The target is the bacterial large ribosomal subunit protein uL23.

Target sequence: MALKKSKNYLIKPILSEKAVGQQASNCYVFEVDKNSNKIEIGKAFKERYGIRSRKINIINIKGKKTRWGRFVGQTKNWKKAVVYLRKGDKIELAKF

Starting minibinder: MSEEEFEIVVEEYFNEVVAEFIKKHGEISEEDRKEMRSFIRKQVLEAIENGDIDFDDDDDDDD

Nothing here was measured: all structures and effects on binding are a model's predictions.

Step 1. With the starting design as the baseline, what does E11Q/E20R do in the binder's first helix?

Result: The variant scores below the baseline and cannot be placed reliably on the target. In the baseline, binder Glu11 hydrogen-bonds to target Ser16 and the backbone of Glu17 and Lys18, while binder Glu20 lies against Gly73 and Gln74. Removing two acids may be unfavorable beside this lysine-rich target.

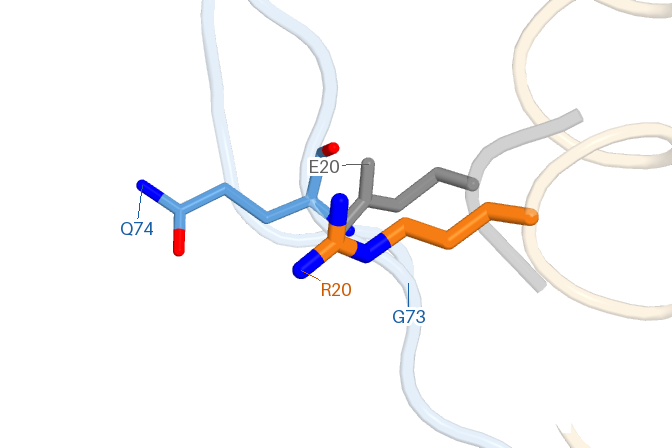
E20R near target Gly73 and Gln74, with the old side chain gray, the new one orange and target residues blue. Here and below, any dashes link polar atoms that lie close in one sampled model; the text follows the consensus of the predictions, so the two can differ.

Step 2. How does V9H/E12I/F55L/D61F fare?

Result: It is expected to hurt, and its binding position is uncertain. Binder Val9 and Phe55 originally cover target Ile59, while binder Glu12 and Asp61 form salt bridges with Lys80 and Lys55, respectively. Altered hydrophobic packing and lost charge pairs could both contribute.

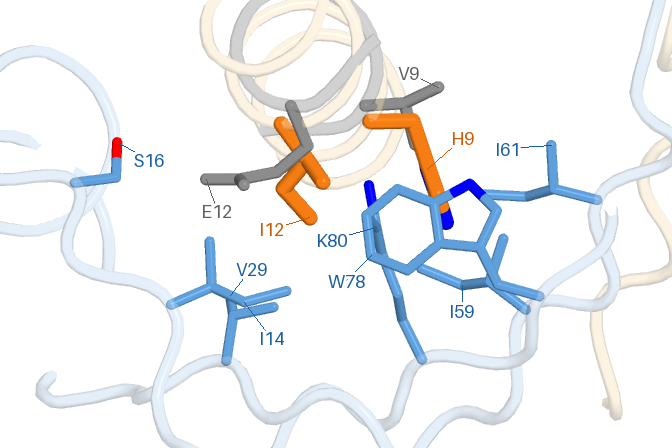
E12I and V9H among target Ser16, Ile59, Trp78 and Lys80.

Step 3. What follows from E7V/D32L/D54E/F55N?

Result: The modelled interface deteriorates, leaving no dependable arrangement to inspect. Binder Glu7 had touched target Lys18, binder Asp32 had touched Trp68, and binder Asp54 had paired with the Asn60 backbone. Both variants lacking binder Phe55 lose ground, suggesting that its ring matters beside target Ile59, though neither changes it alone.

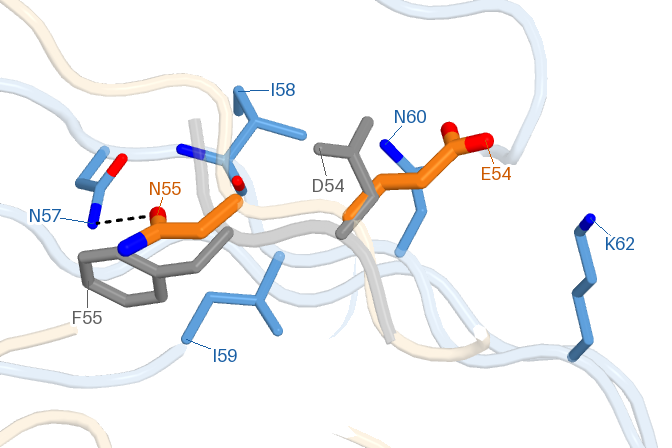
D54E and F55N along target Asn57, Ile59 and Asn60.

Step 4. What is the effect of E16A/D56L?

Result: The design scores about level with the baseline. Binder Ala16 gives up a salt bridge to target Lys80 and contact with Trp78, but also removes a charge close to Glu31, a possible compensation. In the binder's strand, Leu56 loses the salt bridge to target Lys38 yet retains packing and backbone pairing with Ile58.

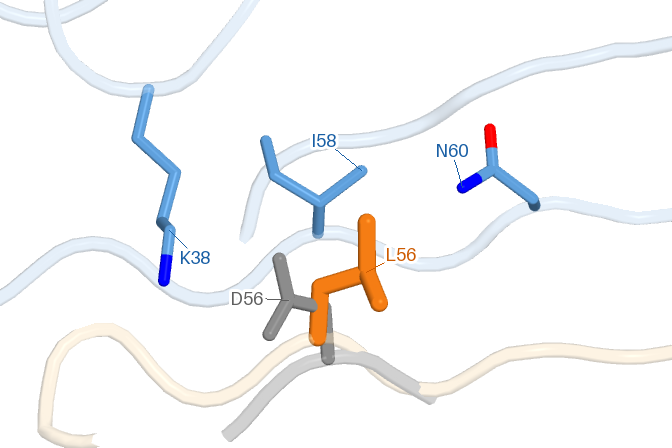
D56L beside target Lys38, Ile58 and Asn60.

Step 5. Where does E4N/E5L/F21T/D54R leave the design?

Result: Little change is predicted. Binder position 4, which only grazed target Gln22, now has no lasting contact. Binder Leu5 trades hydrogen bonds to target Asn57 and Tyr84 for packing against Asn57 and Ile59, and the smaller binder Thr21 keeps only Phe71 from a broader patch. Binder Arg54 still pairs with target Asn60, a backbone interaction that needs no particular side chain.

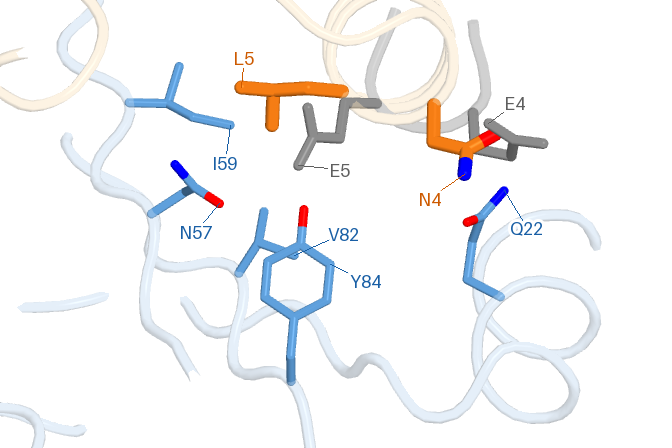
E5L and E4N near target Gln22, Asn57, Ile59 and Tyr84.

Step 6. How does E11Q/E12Q/D52Y/D56G compare?

Result: The modelled interface holds steady. Binder Gln11 loses its hydrogen bonds but stays against target Lys18, so E11Q can be tolerated, at least in this company. Binder Gln12 replaces the salt bridge to target Lys80 with a hydrogen bond. Binder Tyr52 and Gly56 preserve backbone pairing with target Lys62 and Ile58, which may explain why such different side chains are accepted.

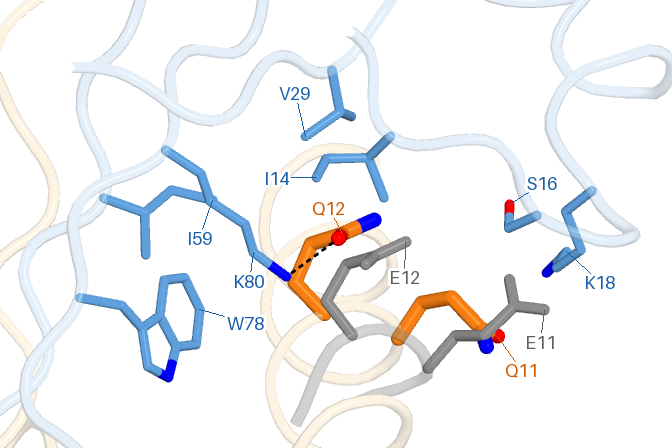
E12Q and E11Q near target Ser16, Lys18, Trp78 and Lys80.

Step 7. What happens with E7P/H25Y?

Result: It is expected neither to help nor to hurt. Binder Pro7 loses touch with target Lys18, apparently a dispensable contact. Binder Tyr25 does what histidine did, resting its ring against target Phe71 and hydrogen-bonding to the Val72 backbone.

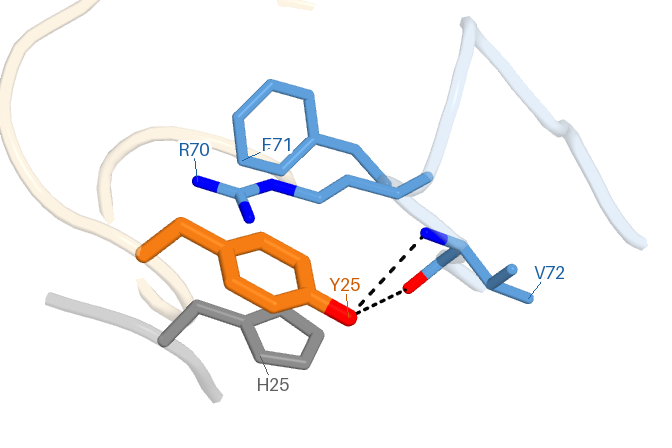
H25Y beside target Phe71 and Val72.

Step 8. What does E4F/E12Q/D52E/D56E bring?

Result: The variant scores far above the baseline and replaces it. Where glutamate hardly reached the target, binder Phe4 nestles among Lys18, Ala19, Gln22, Cys27, Val29 and Val82. Burying an aromatic ring in this partly hydrophobic patch is a plausible source of the gain.

The longer acids also reach new partners. Binder Glu52 adds a salt bridge to target Lys64, and binder Glu56 exchanges its Lys38 salt bridge for a hydrogen bond from its own backbone, while adding another to Asn60. Binder Gln12 again hydrogen-bonds to target Lys80. All four substitutions carry forward, their individual shares unknown.

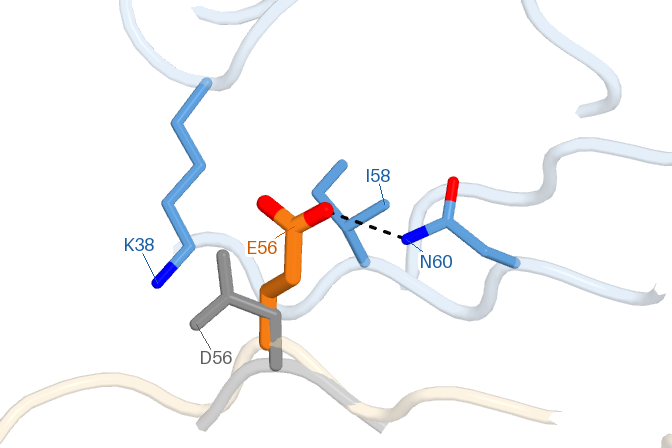
D56E among target Lys38, Ile58 and Asn60.

Step 9. How does the first helix respond to I8Y/Q12F?

Result: The modelled interface deteriorates sharply. Binder Tyr8 contacts target Ile14 and Val29 in place of Ile8's Lys18 and Ala19. Binder Phe12 reaches target Ile61 but cannot hydrogen-bond to Lys80, and binder Glu16 loses its hold on Thr75 and Lys76. Two large rings one turn apart may disturb how the helix sits.

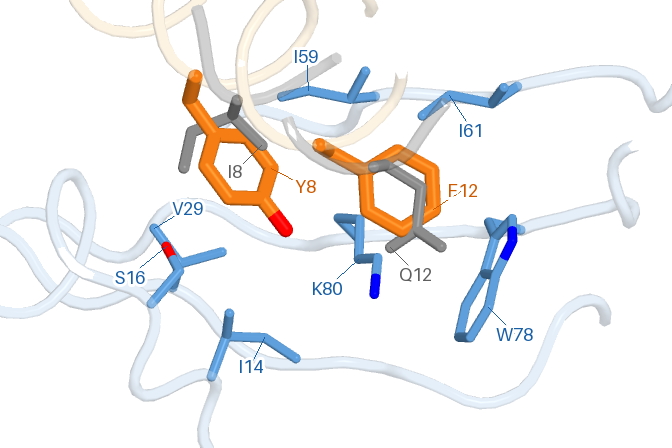
I8Y and Q12F near target Ile14, Val29, Ile61, Trp78 and Lys80.

Step 10. What comes of D54T/D58I, in the strand and the loop after it?

Result: The pair is expected to hurt. Binder Thr54 keeps aspartate's hydrogen bonds to target Asn60. Binder Ile58 merely leans on target Lys38, whereas Asp58 formed a salt bridge there and hydrogen-bonded with Ile56 and Asn57. A branched hydrophobic side chain may fit this polar site poorly.

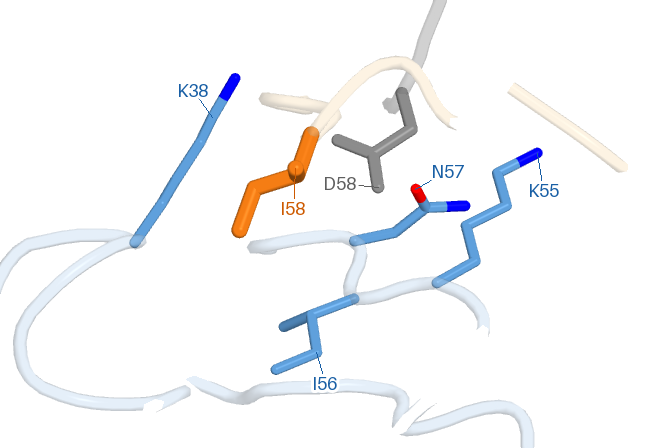
D58I near target Lys38, Lys55, Ile56 and Asn57.

Step 11. How does E5M/E16M/K24E/D57T perform?

Result: It scores below the baseline. Binder Glu16 now hydrogen-bonds to target Trp78 and the Lys76 backbone, while methionine only brushes Gln74 and Thr75. Alanine was tolerated in step 4, but before these bonds had formed. Binder Glu24 also loses lysine's contact with target Phe71. Binder Met5 and Thr57 both touch target Asn57, so the visible losses lie mainly elsewhere.

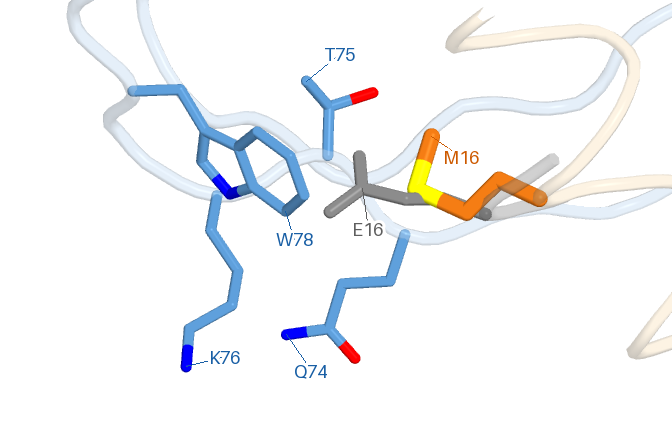
E16M beside target Gln74, Thr75, Lys76 and Trp78.

Step 12. What is predicted for E35Y/D57L?

Result: The modelled interface deteriorates. Binder Tyr35, in the second helix, still meets target Trp68, and binder Leu57 still meets Asn57. Some contacts fade elsewhere, including binder Phe39's with target Thr66, while others appear. The contacts offer no clear explanation.

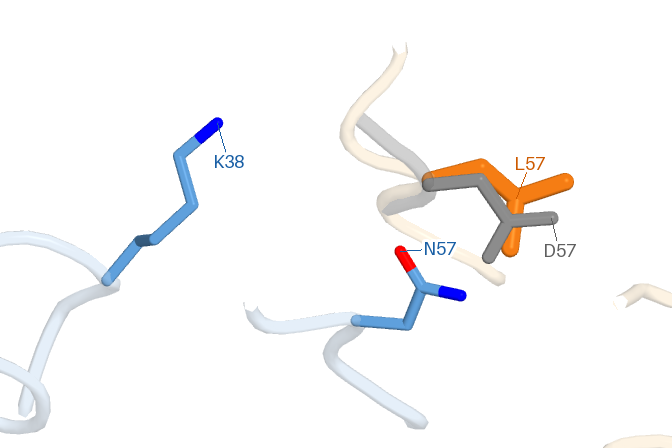
D57L near target Lys38 and Asn57.

Step 13. What does V17L/E35S do to the two helices?

Result: It is expected to help and becomes the baseline. Binder Leu17 keeps valine's contacts with target Thr66 and Phe71 and extends to Gly73 and Thr75. Binder Ser35 adds a hydrogen bond to target Trp68, which neither glutamate nor tyrosine made. Binder Glu20 and Met36 also come against target Phe71, suggesting a closer fit to which either substitution could contribute.

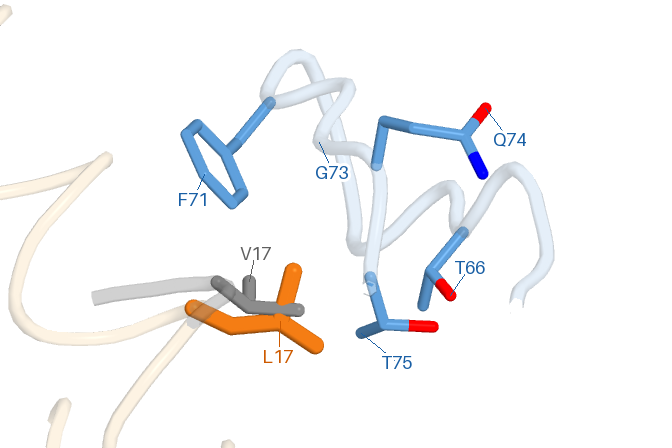
V17L among target Thr66, Phe71, Gly73 and Thr75.

Step 14. What is the outcome of Q12R/D54T?

Result: This design scores below the baseline. Binder Arg12 gains a salt bridge to target Glu31, but loses glutamine's hydrogen bond to Lys80 and puts a positive charge beside that lysine. Repulsion may outweigh the new pairing, since binder Thr54 leaves the bonds to target Asn60 intact.

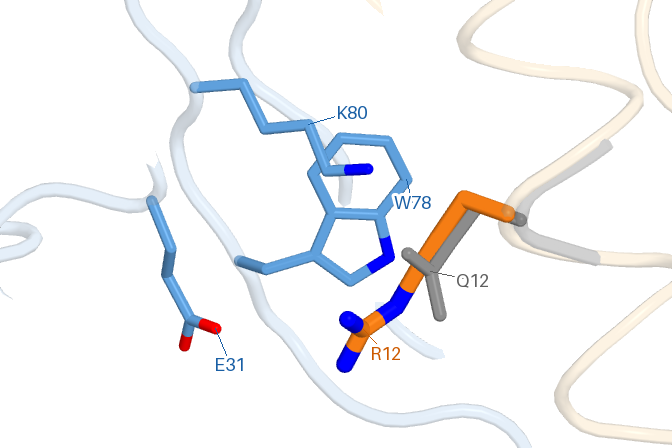
Q12R among target Glu31, Trp78 and Lys80.

Step 15. Where does E5F/E56D lead?

Result: It is expected to hurt substantially. Binder Asp56 regains the salt bridge to target Lys38 but loses the hydrogen bond to Asn60. Binder Phe5 spreads over target Asn57, Ile59 and Val82, while binder Ile8 loses Lys18 and binder Glu11 loses the Glu17 backbone. The ring may displace the helix, though the shorter acid could share the cost.

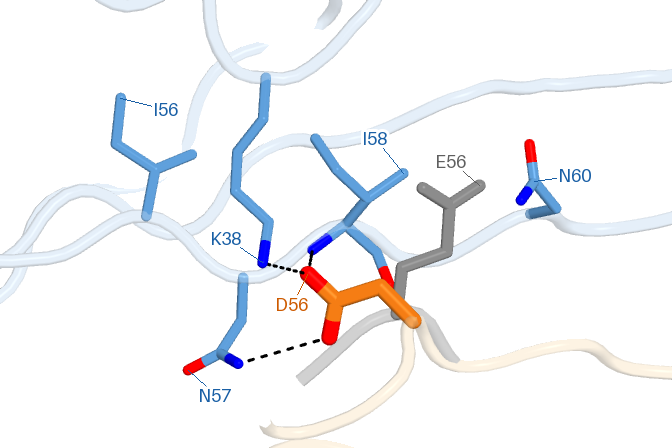
E56D near target Lys38, Asn57, Ile58 and Asn60.

Step 16. How does Q43M/D54T turn out?

Result: The modelled interface improves, and both substitutions join the baseline. In the second helix, binder Met43 exchanges a hydrogen bond to target Lys64 for packing against Lys64 and Thr66, whose nonpolar portions suit a flexible hydrophobic side chain. Binder Thr54 bonds to target Asn60 as before. D54T also appeared in two lower-scoring variants, making Met43 the likelier contributor, although it is not tested alone.

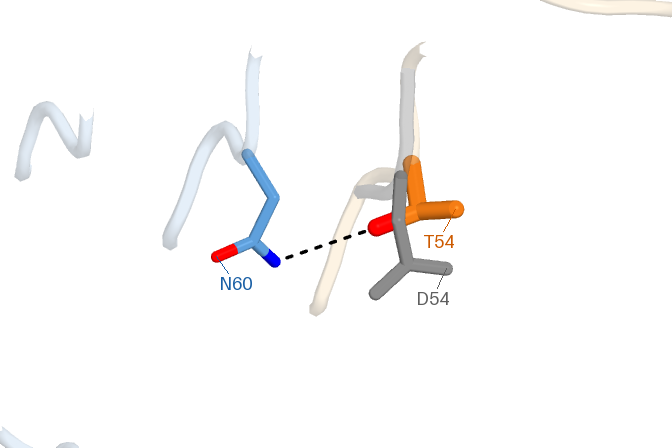
D54T beside target Asn60.

Step 17. What difference does D57Y/D58G make?

Result: It scores about the same, and the baseline stays. Binder Tyr57 remains against target Asn57. Binder Gly58 loses the Lys38 salt bridge but pairs with the backbone of target Ile56, and binder Asp61 gains backbone pairing with Arg54. These bonds may supply compensation that isoleucine did not in step 10.

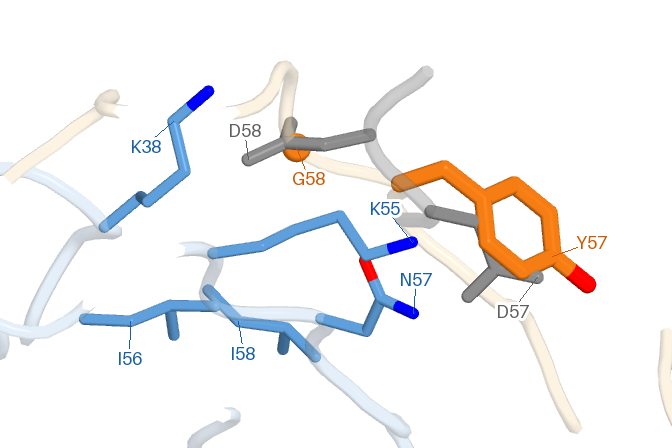
D58G and D57Y along target Lys38, Lys55, Ile56 and Asn57.

The best design comes from step 16 and carries E4F/E12Q/V17L/E35S/Q43M/D52E/D54T/D56E. It scores far above the start, with a confidently predicted interface.

Final sequence: MSEFEFEIVVEQYFNELVAEFIKKHGEISEEDRKSMRSFIRKMVLEAIENGEITFEDDDDDDD

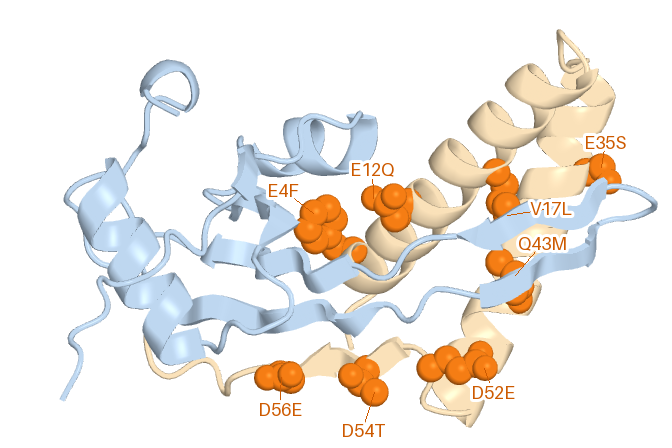
The final complex, with the target pale blue, the binder pale orange and side chains changed from the start as orange spheres.

The predictions favor a binder that combines well-fitted hydrophobic side chains on its helices with backbone pairing along its strand. Because substitutions came in groups, each positional preference is an inference.

On the first helix, they favor an aromatic ring at binder position 4 for the patch around target Ala19, Val29 and Val82, Ile8 beside it, and Leu17 against target Thr66 and Phe71. Polar residues serve between these: binder Glu11 for target Ser16, binder Gln12 for Lys80, and binder Glu16 for Lys76 and Trp78. On the second helix, a small polar Ser35 suits target Trp68, with binder Met36, Phe39 and Met43 covering the neighboring surface.

Along the strand, they favor backbone bonds from binder positions 52, 54 and 56 to target Lys62, Asn60 and Ile58, glutamates at 52 and 56 to reach additional partners, and binder Phe55 over target Ile59.

The changes to avoid, on these predictions, are large rings at binder positions 5, 8 and 12, a hydrophobic or positive side chain facing target Lys80 from position 12, removal of Phe55, and a branched hydrophobic residue at position 58.